The target is a single-stranded DNA-binding protein from Bacillaceae.

Target sequence: MGDINRCIVSGRLVKNPTLYYIERNNEQVAVCQFSIASDRGHRKNPNYIDIVVWREYGESCANHLVAGQEVTVDGKIVTRFRIDNGKNIKITELHAEEVKFGQKPKNESK

Starting binder sequence: DRYKEALRNFFEEALAYVRAILRNPRKIKIITRAFRSLGVDEKDLIKFLKEVRGLLKNAINSIDDDDDVARKNRYHLYKDVKKLLKQFKEALSQ

The two are predicted to dock like this:
């Protein structure tokens, strides 16, 4: 049995999601990635949180979510390393178990 | 199966390559020179290579783990290490 790992956050998508596929044997697994800006309040800079959504649910997220849209994400924190320019960089991602789609952005007048 | 075996072979070859560099002070100096513009000295490179060694060992030991997280981690590690080894081979070939 592992340690407790649960994270629930809300925010707005920074950009449209990115969708890519990981191949394993004769199976392709969809991976949807996007970042949210999670408001800290009182005119502070937001917390930027990287989100991963797997498989068909990930495809649905990638096809329907847009930049600026509100979401609430419930999932688990997962870390990995990226190797870049002779450095190992720790990447922290929230792997979603549930994504609640919220209000889409509107074009407001100037 | 064949994809998993090919990936295991790649990680094992990469691990052997990284170990060989770590045992060879001359290769360390050559690679450090190639990475000098990025602010990487010999101490930094050795630390970096030991960390890569650990990532490769973990990937090999978990090769049969079919969890989505494990698969994604191996996918990214493969791409990163492939690029890294190409850079090392270029530096060492002069």
């Amino acid at each position: 049995m592992g340690d407790i790992n649960r994270c629930i956050v809300s925010g707005r998508l920074v950009k449209n999601p990115t969708l890519y596929y990981i191949e394993r044997n004769n199976e392709q697994v969809a991976v949807c990635q996007f970042s949210i800006a999670s408001d800290r309040g009182h005119r502070k800079n937001p917390n930027y949180i990287d989100i991963v959504v797997w498989r068909e649910y990930g495809e649905s997220c990638a096809n329907h979510l847009v930049a600026g849209q509100e979401v609430t994400v419930d999932g688990k924190i997962v870390t990995r390393f990226r190797i870049d320019n002779g450095k190992n960089i720790k990447i922290t991602e929230l792997h979603a178990e549930e994504v609640k789609f919220g209000q889409k952005p509107k074009n407001e007048s100037k | 199966d064949r994809y998993k075996e090919a990936l295991r072979n790649f990680f094992e070859e990469a691990l052997a390559y990284v170990r060989a560099i770590l045992r060879n002070p001359r290769k360390i100096k050559i690679i450090t020179r190639a990475f000098r513009s990025l602010g990487v000295d010999e101490k930094d490179l050795i630390k970096f290579l030991k960390e890569v060694r650990g990532l490769l060992k973990n990937a090999i030991n978990s090769i049969d783990d079919d969890d989505d997280v494990a698969r994604k981690n191996r996918y990214h590690l493969y791409k990163d290490v492939k690029k890294l080894l190409k850079q090392f081979k270029e530096a060492l070939s002069q």

Every structure and binding verdict here comes from prediction, and none from measurement.

The starting binder is the first reference. Its Leu38 (helix 2) rests against target Asn85. Its Lys72 (helix 4) touches target Val31, Val52 and Trp54 and pairs with Glu93, but lies near the positive Arg80. How should a variant with Leu38Arg and Lys72Tyr rank against the reference?

Prediction: Above it, so this becomes the reference. Arg38 stays against Asn85. Tyr72 contacts target Val31, Trp54, Arg80, Glu93 and His95, and hydrogen-bonds to Gln33 and Glu93. A neutral ring plausibly fills this site without repelling Arg80, though either change could contribute.

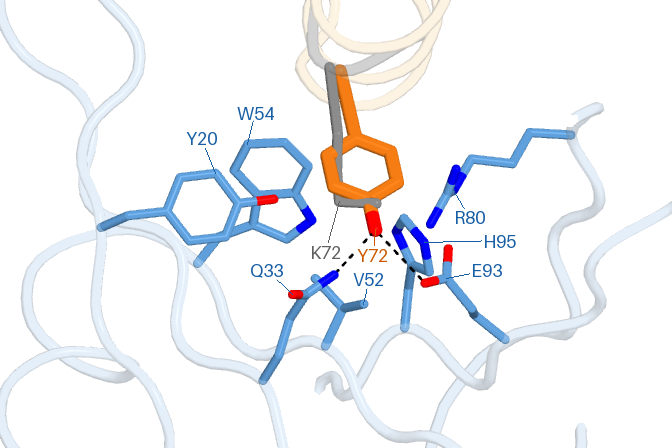
Lys72Tyr near target Gln33, Trp54, Arg80 and Glu93, with the old side chain gray, the new one orange and target residues blue. Throughout, dashed lines are the polar contacts of just the one model drawn; some don't hold up in repeat predictions, and the text doesn't count them.

Binder Arg71 (helix 4) leans on target Arg24, with its charge close to both Arg24 and Arg55. Is Arg71Ala a gain, a loss or a wash?

Prediction: A gain, and it is carried forward. Ala71 still touches Arg24, which now forms a salt bridge with binder Asp68 and a hydrogen bond with the backbone of binder Asp66. Removing a positive charge from beside two arginines probably relieves repulsion.

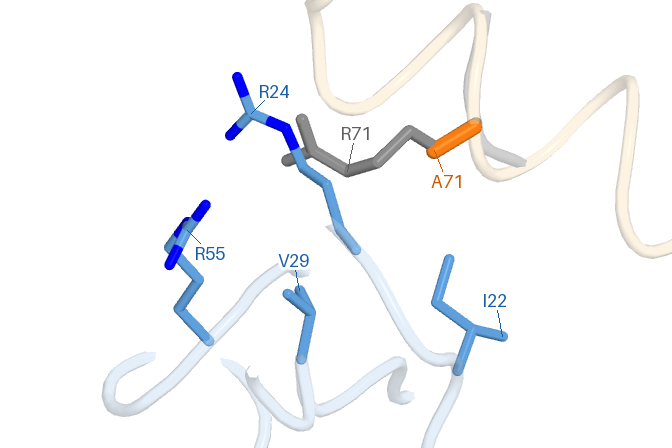
Arg71Ala beside target Arg24 and Arg55.

Binder Phe48 (helix 3) lies against target Ile83, Gly86, Lys87 and Asn88. Does Phe48Tyr strengthen or weaken the predicted grip?

Prediction: It weakens it, and the reference stands. Tyrosine touches the same residues, so the contacts offer no explanation. The added hydroxyl may be awkward to accommodate.

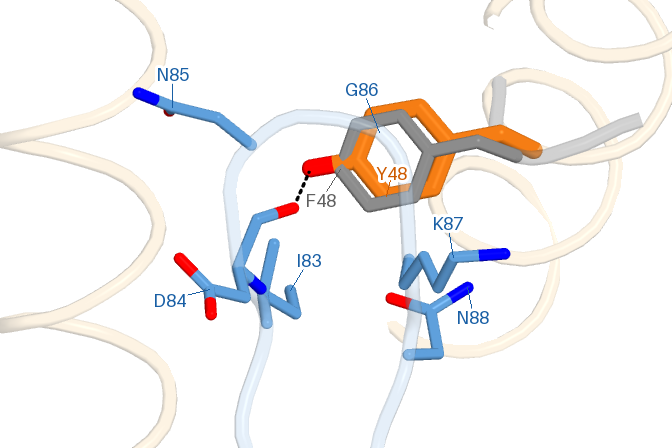
Phe48Tyr against target Ile83, Gly86, Lys87 and Asn88.

In the binder's loops, Asp1 grazes target Asn25 and Asp67 grazes Arg24. Asp44 (helix 3) has no lasting contact, while Asp68 (helix 4) touches target Trp54 and pairs with Arg24 and Arg55. Where does a variant with Asp1Asn, Asp44Ala, Asp67Ser and Asp68Glu rank?

Prediction: Above the reference, which it replaces. Glu68 keeps the Arg55 salt bridge and lies along Arg24, Trp54 and Arg55, while binder Asp66 reaches target Asn25. The other changed residues make little or no contact. Glutamate's extra length may help, but its share cannot be separated.

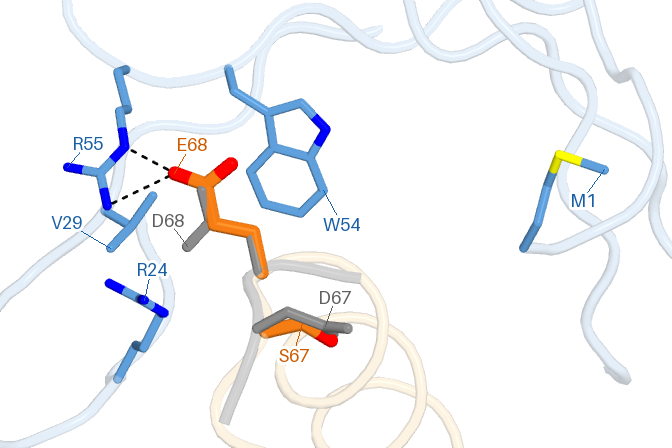
Asp68Glu and Asp67Ser near target Arg24, Trp54 and Arg55.

Binder Ser67 only brushes target Arg24. Binder Asp80 (helix 4) sits against target Ile83 and hydrogen-bonds to its backbone. Do Ser67Met and Asp80Gln make a gain, a loss or a wash?

Prediction: A large loss, so both are dropped. Met67 remains peripheral, and Gln80 keeps the backbone bond while adding contact with target Arg82. The contacts do not account for the drop, though the missing negative charge might.

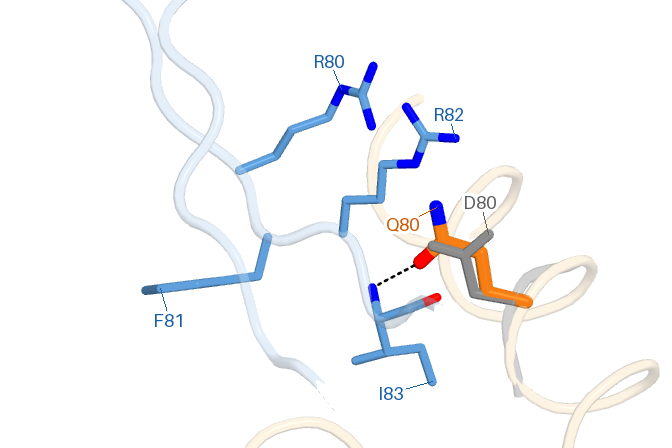
Asp80Gln beside target Arg82 and Ile83.

Binder Tyr3 (helix 1) touches target Glu23, and binder Tyr75 (helix 4) covers target Tyr20 and Ile22. What do Tyr3Phe and Tyr75Gln do to the modelled grip?

Prediction: They weaken it and are not kept. Phe3 still touches Glu23, but Gln75 reaches only Ile22. Losing a ring against Tyr20 is the likelier cause.

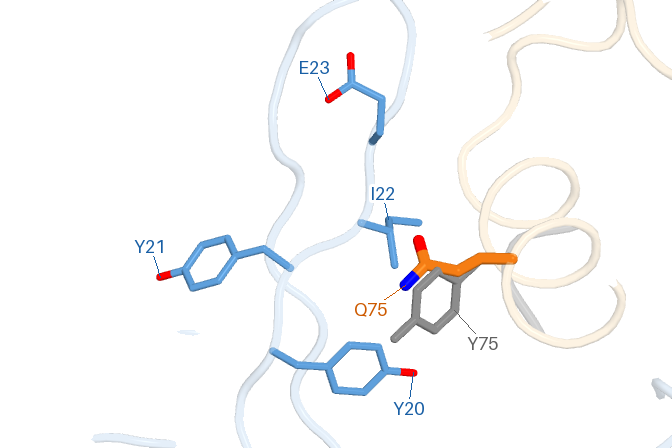
Tyr75Gln near target Tyr20 and Ile22.

Binder Phe35 (helix 2) rests on the target loop at Asn85 and Gly86. How should Phe35Leu rank?

Prediction: Below the reference, which stays. Leu35 makes no persistent contact with the target, suggesting that a large ring is needed to reach this loop.

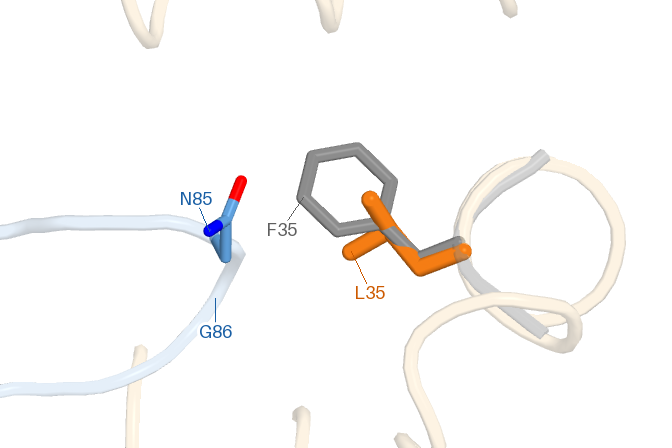
Phe35Leu facing target Asn85 and Gly86.

Binder Tyr75 lies on target Tyr20 and Ile22, while nearby Leu77 grazes target Ile83. Are Tyr75Phe and Leu77Ala together a gain, a loss or a wash?

Prediction: A loss, and they are set aside. Phe75 keeps both partners, but Ala77 leaves the interface and binder Leu55 loses target Phe81 and Ile83. Leu77 may support the surrounding hydrophobic packing.

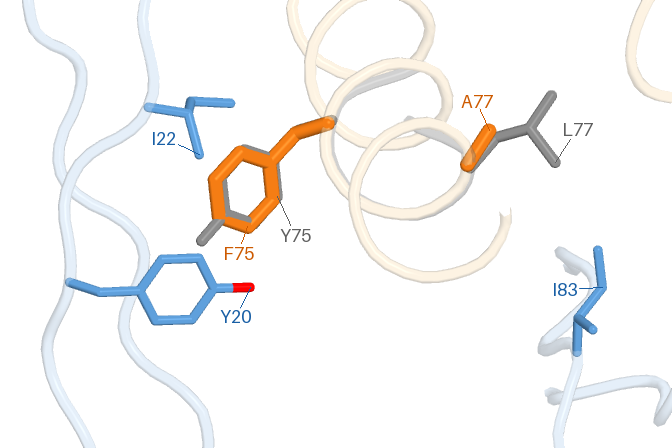
Tyr75Phe and Leu77Ala with target Tyr20, Ile22 and Ile83.

Binder Arg38 touches target Asn85, and Phe48 covers Ile83 and Gly86 through Asn88. Binder Glu51 (helix 3) hydrogen-bonds to Asn88, and Leu84 (helix 4) skims Ile83. Do Arg38Pro, Phe48Lys, Glu51Leu and Leu84Lys tighten or loosen the predicted grip?

Prediction: They loosen it greatly, and none is kept. Lys48 hydrogen-bonds to the target backbone from Asp84 to Gly86, Lys84 bonds to Asn85, and Leu51 touches Phe81 and Asn88. However, Pro38 and binder Phe35 both lose the target. The new bonds apparently cannot replace the lost packing, and proline may also disturb helix 2.

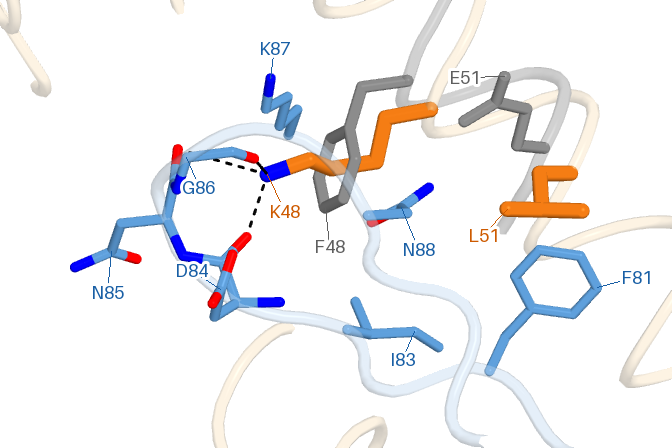
Phe48Lys and Glu51Leu near target Phe81 and the stretch from Ile83 to Asn88.

Binder Leu55 (helix 3) contacts target Phe81 and Ile83. Binder Glu68 lies along target Arg24 and Trp54 and pairs with Arg55. Where does a variant with Leu55Val and Glu68Asp rank?

Prediction: Below the reference, so it is discarded. Asp68 pairs with both arginines and still touches Trp54, whereas Val55 merely grazes target Asn88. Valine is probably too short to reach the hydrophobic pair.

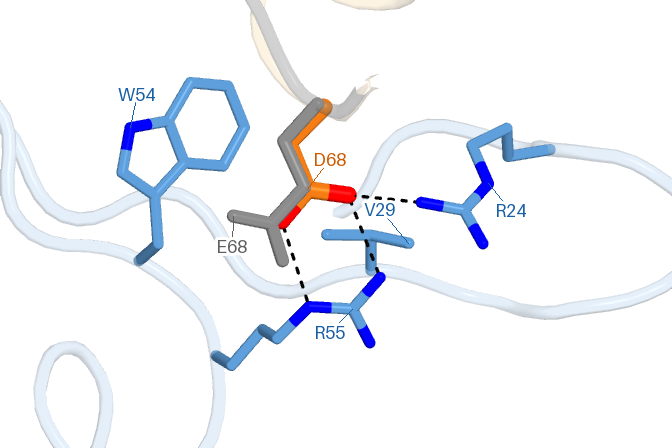
Glu68Asp among target Arg24, Trp54 and Arg55.

Binder Glu51 bonds to target Asn88. Around target Ile83, binder Val52 (helix 3) presses on it, Leu77 grazes it and Asp80 bonds to its backbone. Do Glu51Gln, Val52Ala, Leu77Ile and Asp80Ser add up to a gain, a loss or a wash?

Prediction: A large loss, and the reference holds. Gln51 and Ser80 preserve their hydrogen bonds and Ile77 meets target Phe81, but Ala52 hardly reaches Ile83. Thinner packing or the removal of the acids could be responsible.

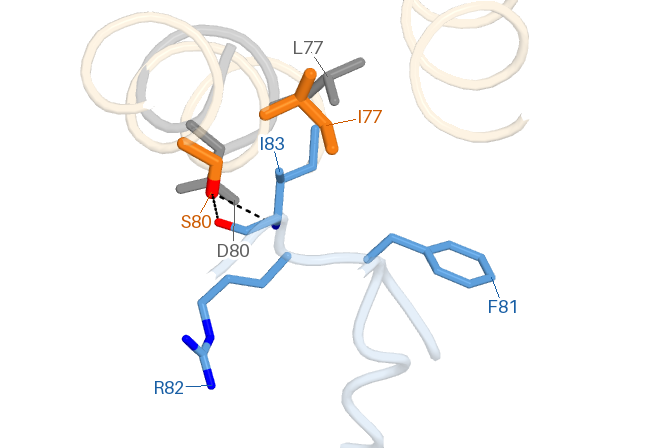
Asp80Ser and Leu77Ile near target Phe81 and Ile83.

Binder Tyr3 touches target Glu23, Phe48 covers the region from Ile83 to Asn88, Glu68 pairs with Arg55, and Val69 (helix 4) brushes Val78 and His95. How do Tyr3Lys, Phe48Trp, Glu68Arg and Val69Arg affect the computed grip?

Prediction: They weaken it sharply and are dropped. Lys3 gains a salt bridge to Glu23, Trp48 hydrogen-bonds to target Asn88 and the Lys87 backbone, and Arg69 meets Val78. But Arg68 turns attraction to Arg55 into repulsion, which may outweigh those additions.

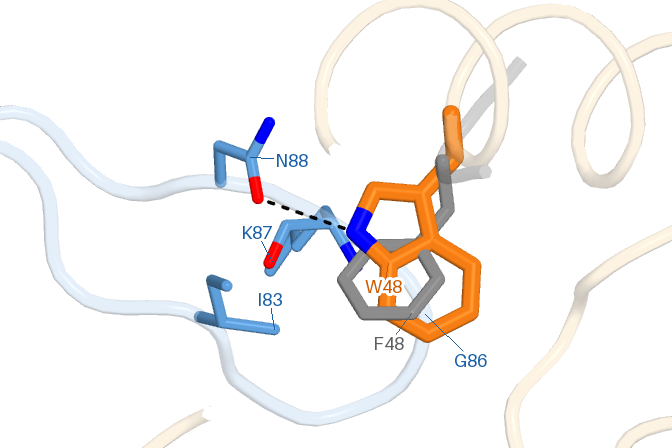
Phe48Trp against target Ile83, Gly86, Lys87 and Asn88.

Binder Leu55 rests on target Phe81 and Ile83, and Tyr75 on target Tyr20 and Ile22. How should a variant with Leu55Arg and Tyr75Met rank?

Prediction: Below the reference, which remains. Binder Arg55 bonds to target Asn88 and the Phe81 backbone but gives up Ile83. Met75 has no stable contact, and binder His76 loses its hydrogen bond to Tyr20. Both sites shed hydrophobic contact, a likely cost.

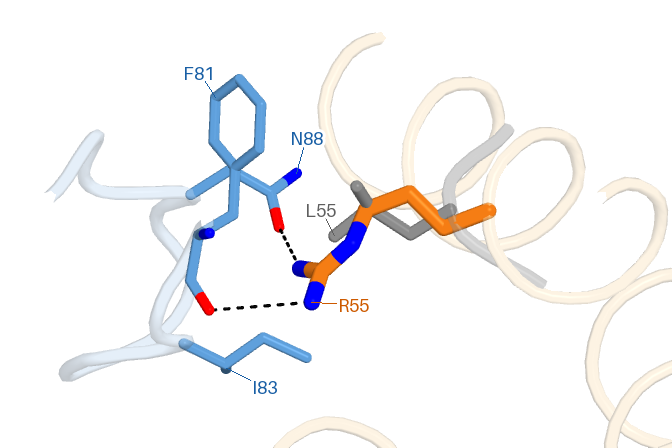
Leu55Arg near target Phe81, Ile83 and Asn88.

Binder Phe48 and Leu77 meet the target around Ile83, Glu68 pairs with Arg55, and Tyr75 covers Tyr20 and Ile22. Is the combination of Phe48Trp, Glu68Gly, Tyr75Leu and Leu77Tyr a gain, a loss or a wash?

Prediction: A large loss, and nothing carries forward. Trp48 again bonds to target Lys87 and Asn88, and Tyr77 reaches Phe81. Gly68 forfeits the salt bridge, while Leu75 and binder His76 both lose Tyr20. These losses probably matter, and glycine may also destabilize helix 4.

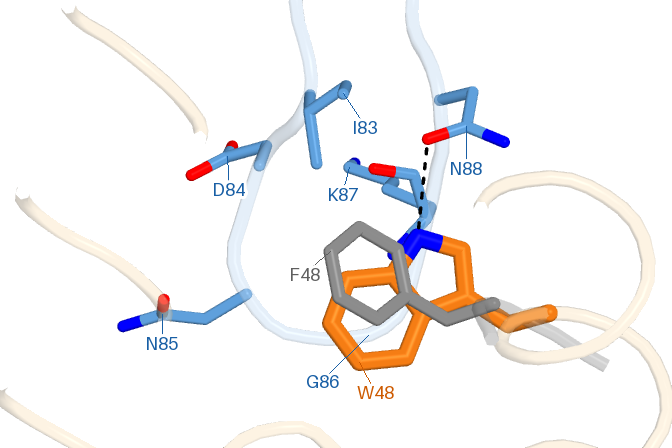
Phe48Trp along target Ile83 through Asn88.

Binder Asn1 skims target Asn26, and Asp80 bonds to the backbone of target Ile83. Do Asn1Ile and Asp80Asn strengthen or weaken the predicted grip?

Prediction: They weaken it greatly and are not kept. Ile1 stays peripheral. Asn80 still touches Ile83 but loses the hydrogen bond, while binder Leu55 slips off Ile83 and Phe35 off Asn85. Asparagine nearly matches aspartate in size, so the charged carboxylate may be what counts.

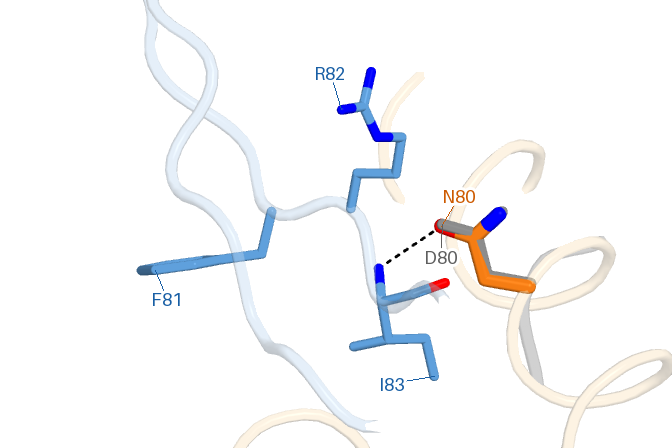
Asp80Asn beside target Arg82 and Ile83.

Binder Phe48 touches target Ile83 and Gly86 through Asn88, and Glu68 lies along Arg24, Trp54 and Arg55. Where does a variant with Phe48Leu and Glu68Asp rank?

Prediction: About level with the reference, which is retained. Leu48 loses Ile83 but keeps its other partners, binder Val40 picks up Gly86, and Asp68 pairs with both arginines. Keeping a nonpolar group at 48 and an acid at 68 seems sufficient. This also points to Leu55Val in the earlier loss with Glu68Asp.

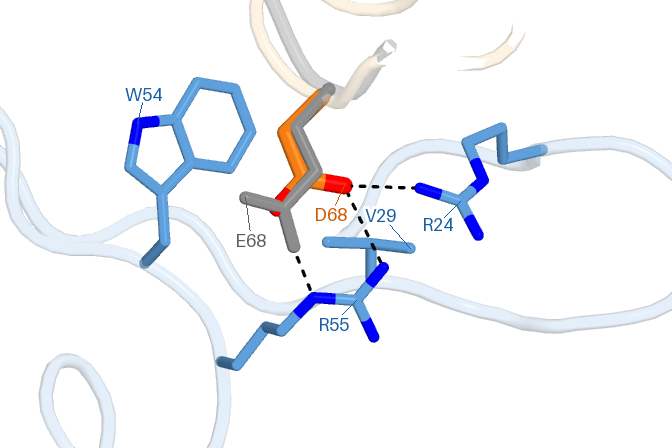
Glu68Asp near target Arg24, Trp54 and Arg55.

Binder Phe35 rests on target Asn85 and Gly86, while Gln87 (helix 4) has no lasting contact. Are Phe35Trp and Gln87Glu a gain, a loss or a wash?

Prediction: A gain, making this the new reference. Trp35 lies on Gly86, and binder Arg38 now hydrogen-bonds to Asn85. The broad ring may seat well on a residue with no side chain. Glu87 makes no steady contact, but could help through its charge.

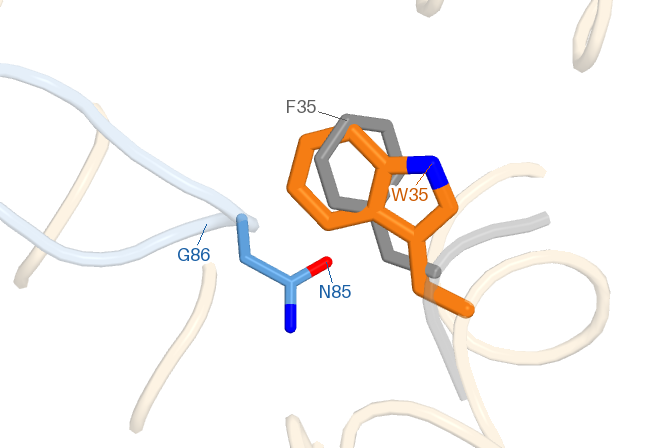
Phe35Trp facing target Asn85 and Gly86.

Binder Tyr75 covers target Tyr20 and Ile22. Does Tyr75Phe on its own alter the modelled grip?

Prediction: The grip is essentially unchanged, and tyrosine stays. Phe75 keeps both contacts, so the ring appears to matter more than the hydroxyl. Leu77Ala therefore probably caused the earlier loss when the two were combined.

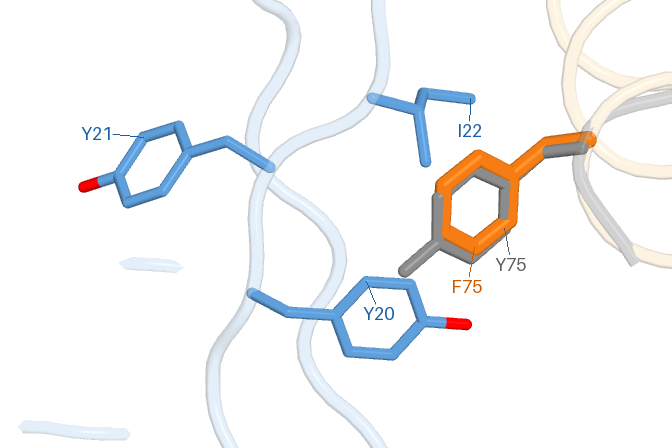
Tyr75Phe against target Tyr20 and Ile22.

The best design carries Asp1Asn, Phe35Trp, Leu38Arg, Asp44Ala, Asp67Ser, Asp68Glu, Arg71Ala, Lys72Tyr and Gln87Glu. It is predicted to bind far better than the starting binder, with a confidently modelled interface.

Final binder sequence: NRYKEALRNFFEEALAYVRAILRNPRKIKIITRAWRSRGVDEKALIKFLKEVRGLLKNAINSIDDDSEVAAYNRYHLYKDVKKLLKEFKEALSQ

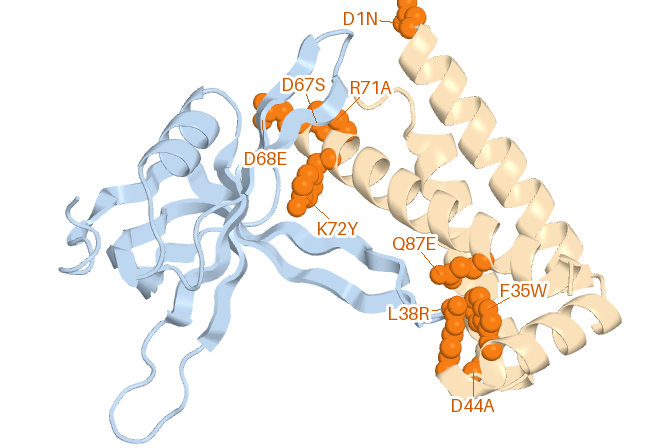
The final complex, with the target pale blue, the binder pale orange and side chains that differ from the start as orange spheres.

Along binder helix 4, the predictions favor an acid at 68 and a small neutral residue at 71, facing target Arg24 and Arg55. They favor tyrosine at 72 for packing and hydrogen bonds near target Trp54, Arg80 and Glu93, and an aromatic ring at 75 over target Tyr20 and Ile22. Binder Asp80 appears worth keeping at the Ile83 backbone: every variant replacing it fares far worse, though each includes other changes.

Around target Phe81 through Asn88, the predictions favor hydrophobic packing from binder Phe48 (or perhaps leucine), Val52 and Leu55, supported by Leu77. A large ring at 35 suits target Gly86, with binder Arg38 bonding to Asn85. They disfavor positive charge facing the target's arginines, tyrosine at 48, smaller side chains in the hydrophobic patch, and trading established packing for extra hydrogen bonds.